# Varying a minibinder against ribosome maturation factor RimM

Target, bacterial RimM: MEKSKLVVIGEVVKPHGIRGEFSVESHADSPRLFAVGARLGLRGKNRPERFVTVRSCRPHQGRLLLTIEGVEDRDAAEALRGLEVVVPPEALPELPDDEIYLHEIVGFACVLPDGTPVGELEAFMDSPGQDLWLIRAPDGREILFPAHDESVLEIDEEQRRIVIDPPPGLLEL

Starting minibinder, 64 residues: RRIRLRRLGTWTDEESAEVLPEVRRMRAELRELAAEGRSPRELLQRATARRWRPGSSGLDWLFR

Folding the sequences together gives this model.
Amino acid sequence: MEKSKLVVIGEVVKPHGIRGEFSVESHADSPRLFAVGARLGLRGKNRPERFVTVRSCRPHQGRLLLTIEGVEDRDAAEALRGLEVVVPPEALPELPDDEIYLHEIVGFACVLPDGTPVGELEAFMDSPGQDLWLIRAPDGREILFPAHDESVLEIDEEQRRIVIDPPPGLLEL
Amino acid sequence: RRIRLRRLGTWTDEESAEVLPEVRRMRAELRELAAEGRSPRELLQRATARRWRPGSSGLDWLFR
């Protein structure tokens, strides 16, 4: 029930060293989410998430190195590989009025500037060099939309609507 | 909330030529995973704490 409401803030990549440190790829802008004492959920495909307490966190080569209570050697850290790091939405920092978390806009209707419907925003693709949004058209087609501040013209949380400006030729693919 | 931009231009031919090949490649990857009956979870994220705001440095916050 609550699993669909947890928000991913990172992913465990690999162990680091022999004392239980592990590397995390952060998806969040704020390091406070990973601060000492923070409660983080570790979630895998075949297991219920479990919440753990951060014991240490330090930046390293564009990622974060964490230790958590109860994970003190490399074998224990290896068991964490590939897990998602999740938090309840309430743990996320409040944003300024002109910002929104991406997880909040899943399900929004995407339309062209003239109001023509395109589809529903379903997911986000993490791609080097270009961030793509998966928009599902009413006929079931997948539209991978290159999202940036010139192609996303408006996000209206109350109407649950996004106005987009796709490159010529995209909708025909 | 309502986040809005004033758009002064549209996609140039050069910008489209840079992005459409990547879109085609990623679509093919998604379709390959689906044909194998595999979850595309490695490529897709639905519940992410990434932020969006208009007027930031283009795509920077989308790639964090």

The site covered a broad face of RimM. The binder's N-terminal strand paired with target L153 to E157, its first helix lay across hydrophobic residues including target L144 and L170, and a long loop followed target E99 to H103 before leading into a second helix.

All structures were computed, and each outcome describes a predicted shift in binding rather than a measurement. Each variant was compared with the baseline, the best design up to that point.

## The helices and the long loop

L62I, in the binder's second helix, left computed binding about the same and was not kept. The leucine had no persistent partner on RimM, and the variant could not be placed reliably, so the structures said little about this exchange of isomers.

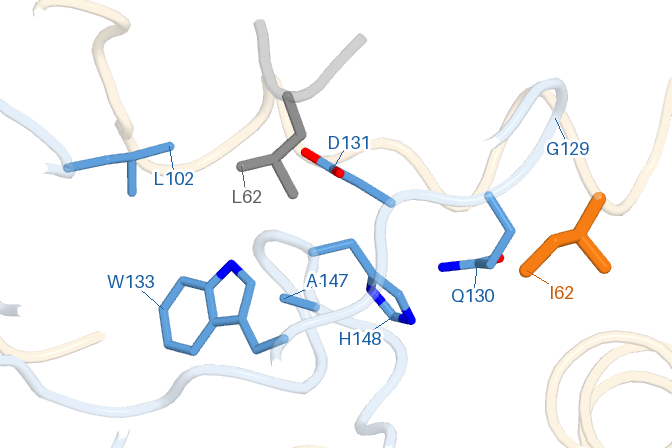
L62I overlaid on the baseline pose near target L102, W133 and H148, with the old side chain gray, the new one orange and target residues blue. Here and below, any dashes link polar atoms that lie close in one sampled model; the discussion ignores those that don't recur across predictions.

With L20N, in the first helix, computed binding went down, and leucine stayed. It had rested against target L170, a nonpolar neighbor that would probably suit an amide poorly. The variant's position on RimM was uncertain, which left this explanation tentative.

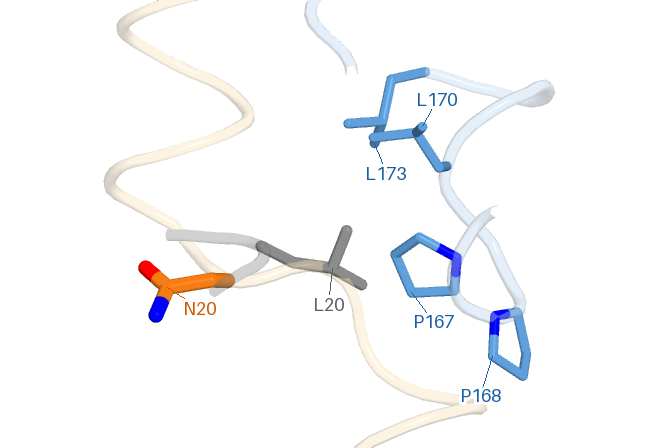
L20N overlaid on the baseline pose, with target P167, P168, L170 and L173.

The long-loop mutation A47H sent computed binding up and entered the baseline. The alanine had shared a backbone hydrogen bond with target V8, whereas the histidine showed no consistent contact in this model. Elsewhere, binder L5 met target V152 and binder L44 left target L134. These shifts did not clearly explain the gain.

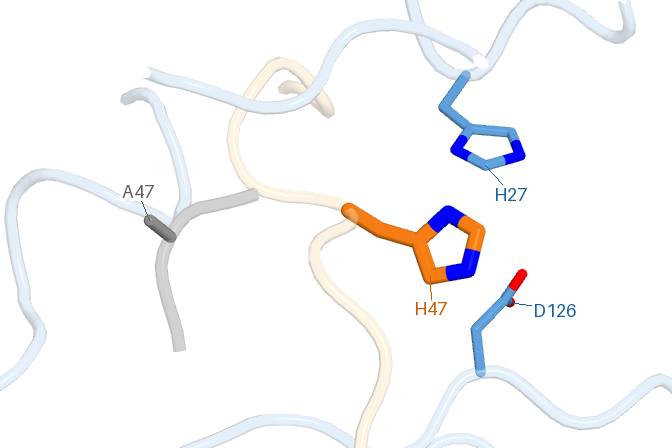
A47H near target H27 and D126, with the old binder overlaid on the new pose.

## The N-terminus and its strand

Computed binding went up with R1K, which was carried forward. At the binder's tip, lysine preserved the hydrogen bonds to target P96, E99 and E157 but gave up arginine's contact with target I100 and its salt bridges to E104 and E157. The contacts offered no evident reason for the improvement, although exposed salt bridges often contribute little because water competes for the charges.

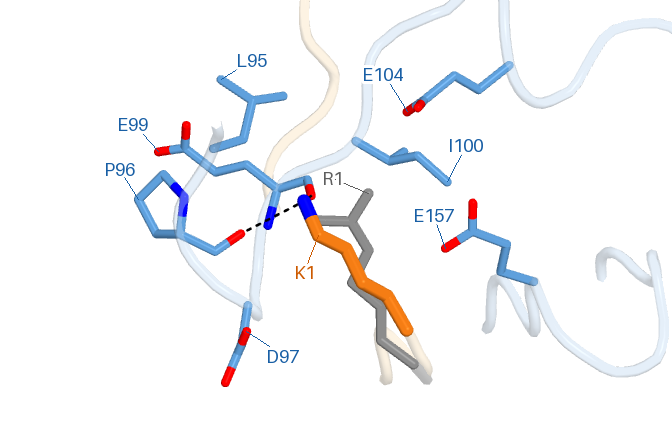
R1K among target P96, D97, E99, I100, E104 and E157.

I3H, in the strand, brought computed binding down and was discarded. Isoleucine had nestled against target D98, E99 and I100. Histidine kept the I100 contact and the backbone pairing with target I155, even adding a hydrogen bond to E157, but lost D98 and E99. Binder K1 also let go of target P96, D97 and E99, suggesting that the aliphatic side chain helped hold the N-terminus against this target loop.

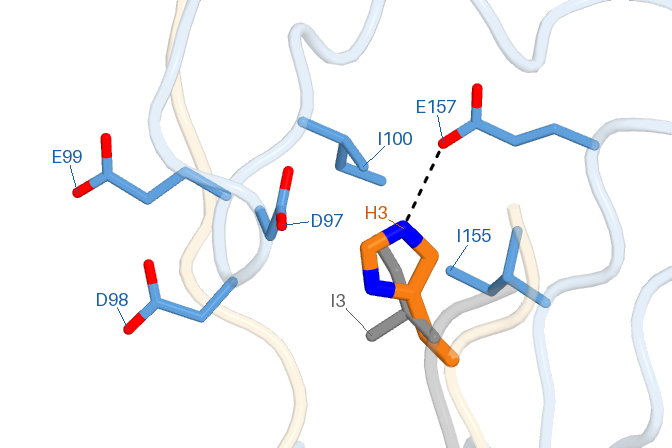
I3H with target D98, E99, I100, I155 and E157.

## Along the two helices

When G58V was introduced into the second helix, computed binding went up, and the variant became the baseline. Glycine had only grazed target H148 and D149. Valine lay against target H148 and E150, and its backbone hydrogen-bonded to E150. The added surface and a less flexible backbone may both have helped, though contacts also rearranged around binder W11 and the first helix.

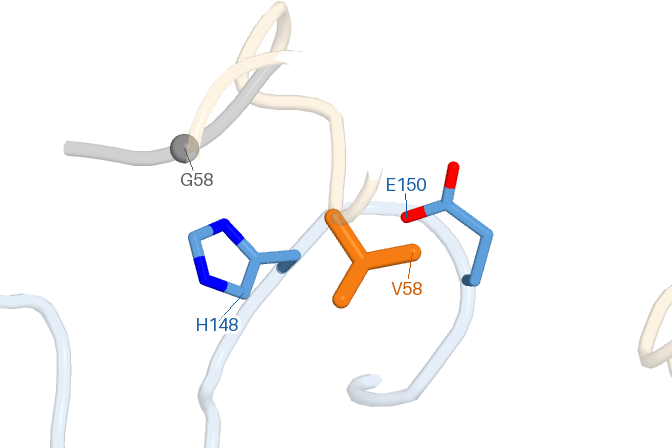
G58V beside target H148 and E150, with the old binder overlaid on the new pose.

A34L, in the first helix, moved computed binding up and was retained. Neither side chain made a lasting contact with RimM. Elsewhere, binder R7 gained a hydrogen bond to the backbone of target E150, and binder R50 one to target H27, while some first-helix contacts disappeared. The benefit was presumably indirect, perhaps arising from how the binder folded or sat.

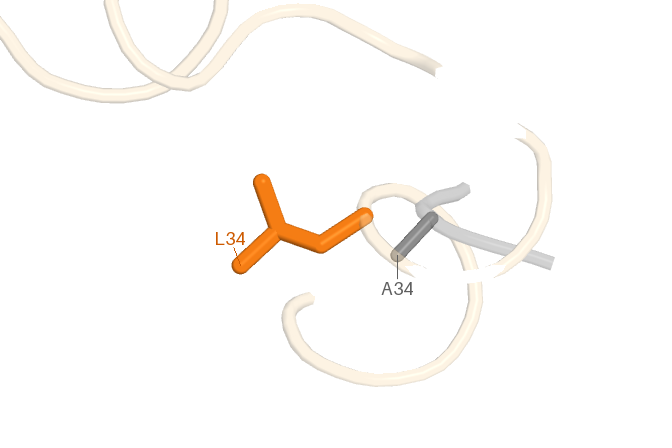
A34L, with no target residue near enough to be drawn.

After R27I, in the same helix, computed binding went down sharply, so arginine remained. Both side chains touched target L144 and L173, but only arginine hydrogen-bonded to the L173 backbone. Binder V23 also lost its contact with target L144. That hydrogen bond did not appear in every model containing R27, so arginine's reach, or the poorer fit of a β-branched residue in a helix, may have mattered too.

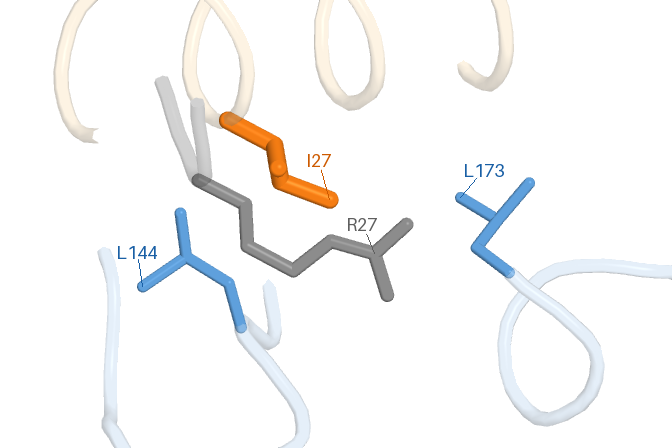
R27I against target L144 and L173.

## The binder's loops

R41K made little difference to computed binding and was not adopted. In the baseline, this loop arginine sat near the like charge of target R43. Lysine had no regular partner, while binder R31 gained a salt bridge to target E142. The mutation conserved the positive charge, which may explain its small effect.

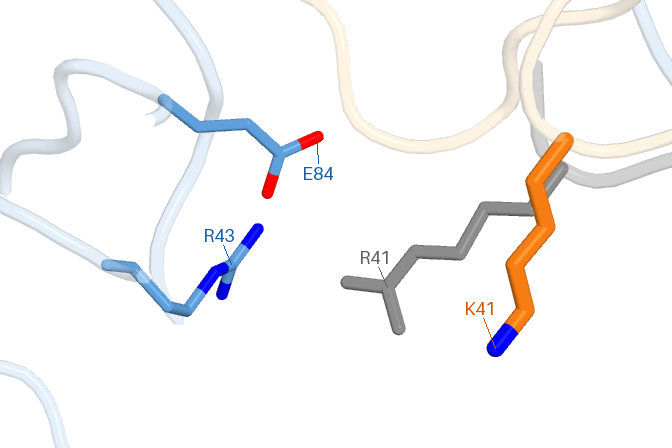
R41K near target R43 and E84.

Just past the strand, L5T took computed binding up and joined the baseline. Leucine had leaned on target V152. Threonine maintained the backbone pairing with target L153, touched D149, and added hydrogen bonds to the backbones of D149 and V152. A small hydroxyl-bearing residue seemed to suit these available peptide groups better than a larger hydrocarbon. Binder W52 also gained a hydrogen bond to the backbone of target A147, which may have contributed.

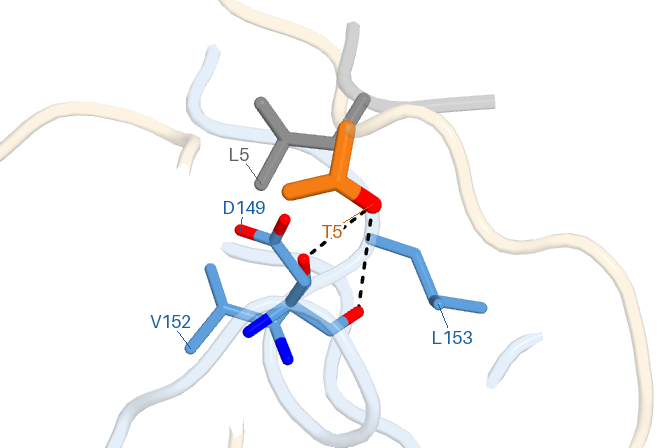
L5T with target D149, V152 and L153.

Computed binding went far down with the long-loop mutation W52Y, and the baseline stood. Like tryptophan, tyrosine paired through its backbone with target I100 and contacted the hydrophobic group of target W133, V152 and I155. It lacked the hydrogen bond to the A147 backbone, however, and binder R53 lost its salt bridge to target E99. The pocket apparently favored the size of the indole and the placement of its NH, beyond aromatic character alone.

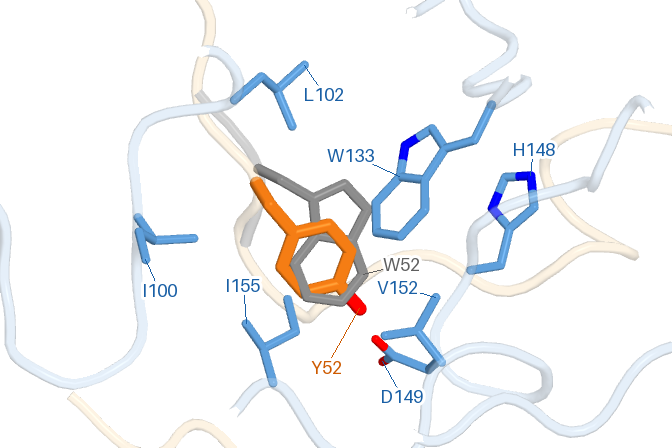
W52Y among target I100, W133, V152 and I155.

W52A drove computed binding steeply down and was set aside. The backbone pairing with target I100 survived, but a methyl group reached neither target W133, V152 and I155 nor the A147 backbone. The pocket was probably left unfilled. Together, the two variants indicated that backbone pairing could not substitute for the tryptophan side chain.

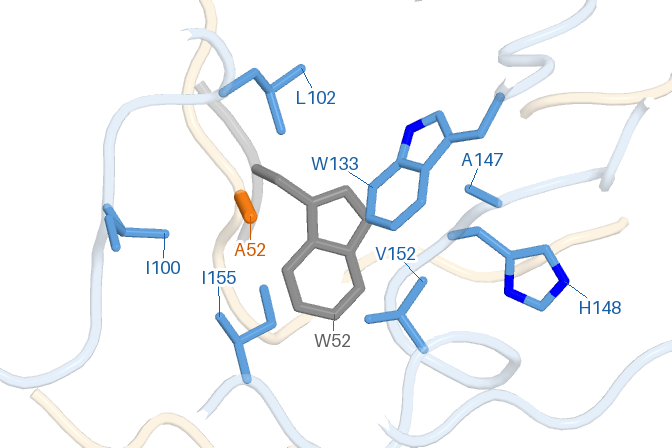
W52A with target I100, W133, A147, V152 and I155.

K1R, a return to the original N-terminal residue, held computed binding roughly level, and lysine was kept. Arginine retained hydrogen bonds to the backbones of target E99 and E157 but lacked lysine's contacts with P96 and D97. Since R1K had helped earlier, lysine's advantage may have depended on the rest of the design.

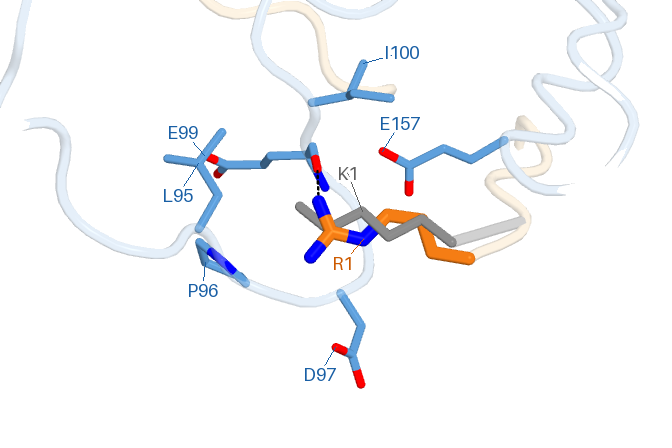
K1R near target P96, D97, E99 and E157.

Computed binding scarcely moved with R46I, in the long loop, and the baseline was unchanged. Isoleucine stayed against target V106 and A123 but lost arginine's salt bridge and hydrogen bond to target E122. Those polar interactions therefore appeared dispensable, at least when nonpolar contact was preserved.

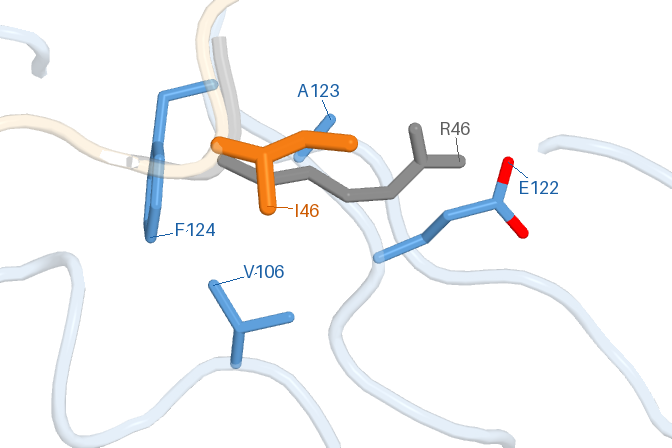
R46I beside target V106, E122, A123 and F124.

## The second helix and the strand's charged face

With W61Y, in the second helix, computed binding went down by a wide margin, and tryptophan was retained. The indole had covered target L132, P146 and H148. Tyrosine kept H148 but exchanged the others for target G129 and Q130 and a hydrogen bond to D131. The new polar contacts probably failed to repay the loss of hydrophobic burial.

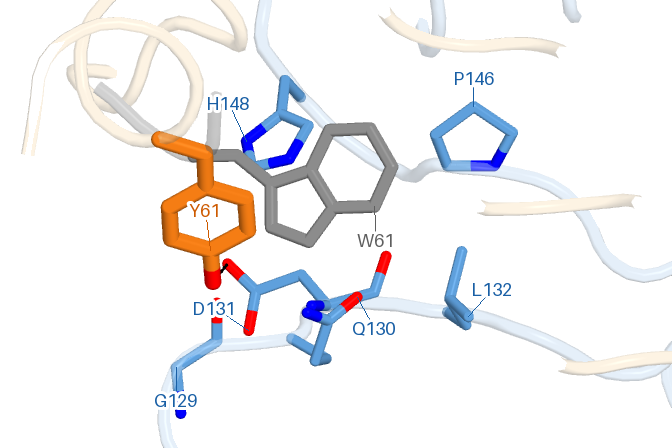
W61Y with target G129, Q130, D131, L132, P146 and H148.

The strand mutation R2V left computed binding essentially where it was and was not carried forward. Valine still touched target E154 and D156, without arginine's salt bridges to them. It also removed a positive charge from beside target R161, so lost attraction and relieved repulsion may have roughly cancelled.

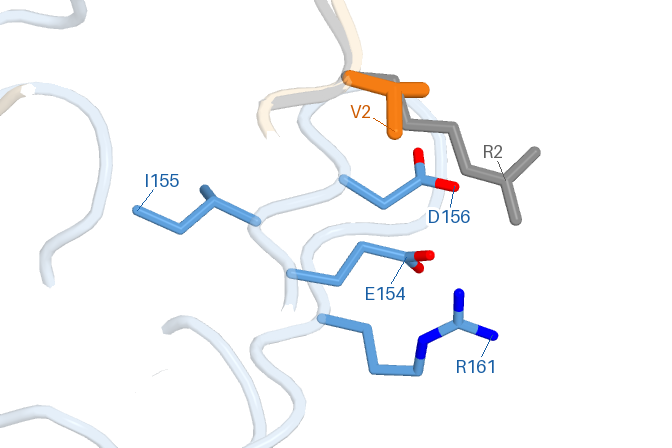
R2V near target E154, D156 and R161.

## The whole interface

The best design combined R1K, L5T, A34L, A47H and G58V, and its computed binding was far above that of the start. Its interface was predicted with confidence, and in it binder H47 made the backbone hydrogen bond to target V8 originally seen with alanine.

Final minibinder: KRIRTRRLGTWTDEESAEVLPEVRRMRAELRELLAEGRSPRELLQRHTARRWRPGSSVLDWLFR

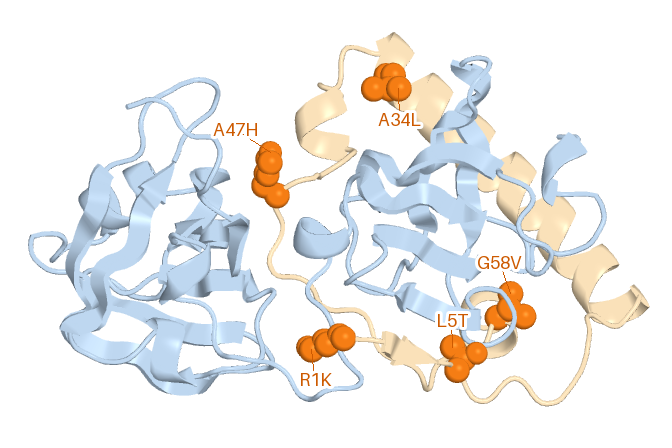
The final complex, with RimM pale blue, the binder pale orange and the side chains that differ from the start as orange spheres.

The predictions favored a binder that followed RimM's backbone with its strand and long loop while anchoring large side chains on hydrophobic patches. The strongest preferences were for binder W52 against target W133, V152 and I155, binder W61 against target L132, P146 and H148, and the long side chain of binder R27 along target L144 and L173. Aliphatic residues suited binder positions 3, 20 and 58, and a small hydrogen-bonding threonine suited position 5. Binder L34 and H47 were favored for reasons the contacts left unclear, while positions 2, 41, 46 and 62 tolerated the replacements tried. At position 1, lysine did at least as well as arginine.

The changes to avoid, by these predictions, were shrinking binder W52 or W61, even to tyrosine, placing isoleucine at position 27, and introducing polar side chains such as histidine at 3 or asparagine at 20. Although the site was rich in acidic residues, salt bridges from binder positions 1, 2 and 46 appeared to matter less than well-fitted nonpolar surfaces and hydrogen bonds to the target's backbone.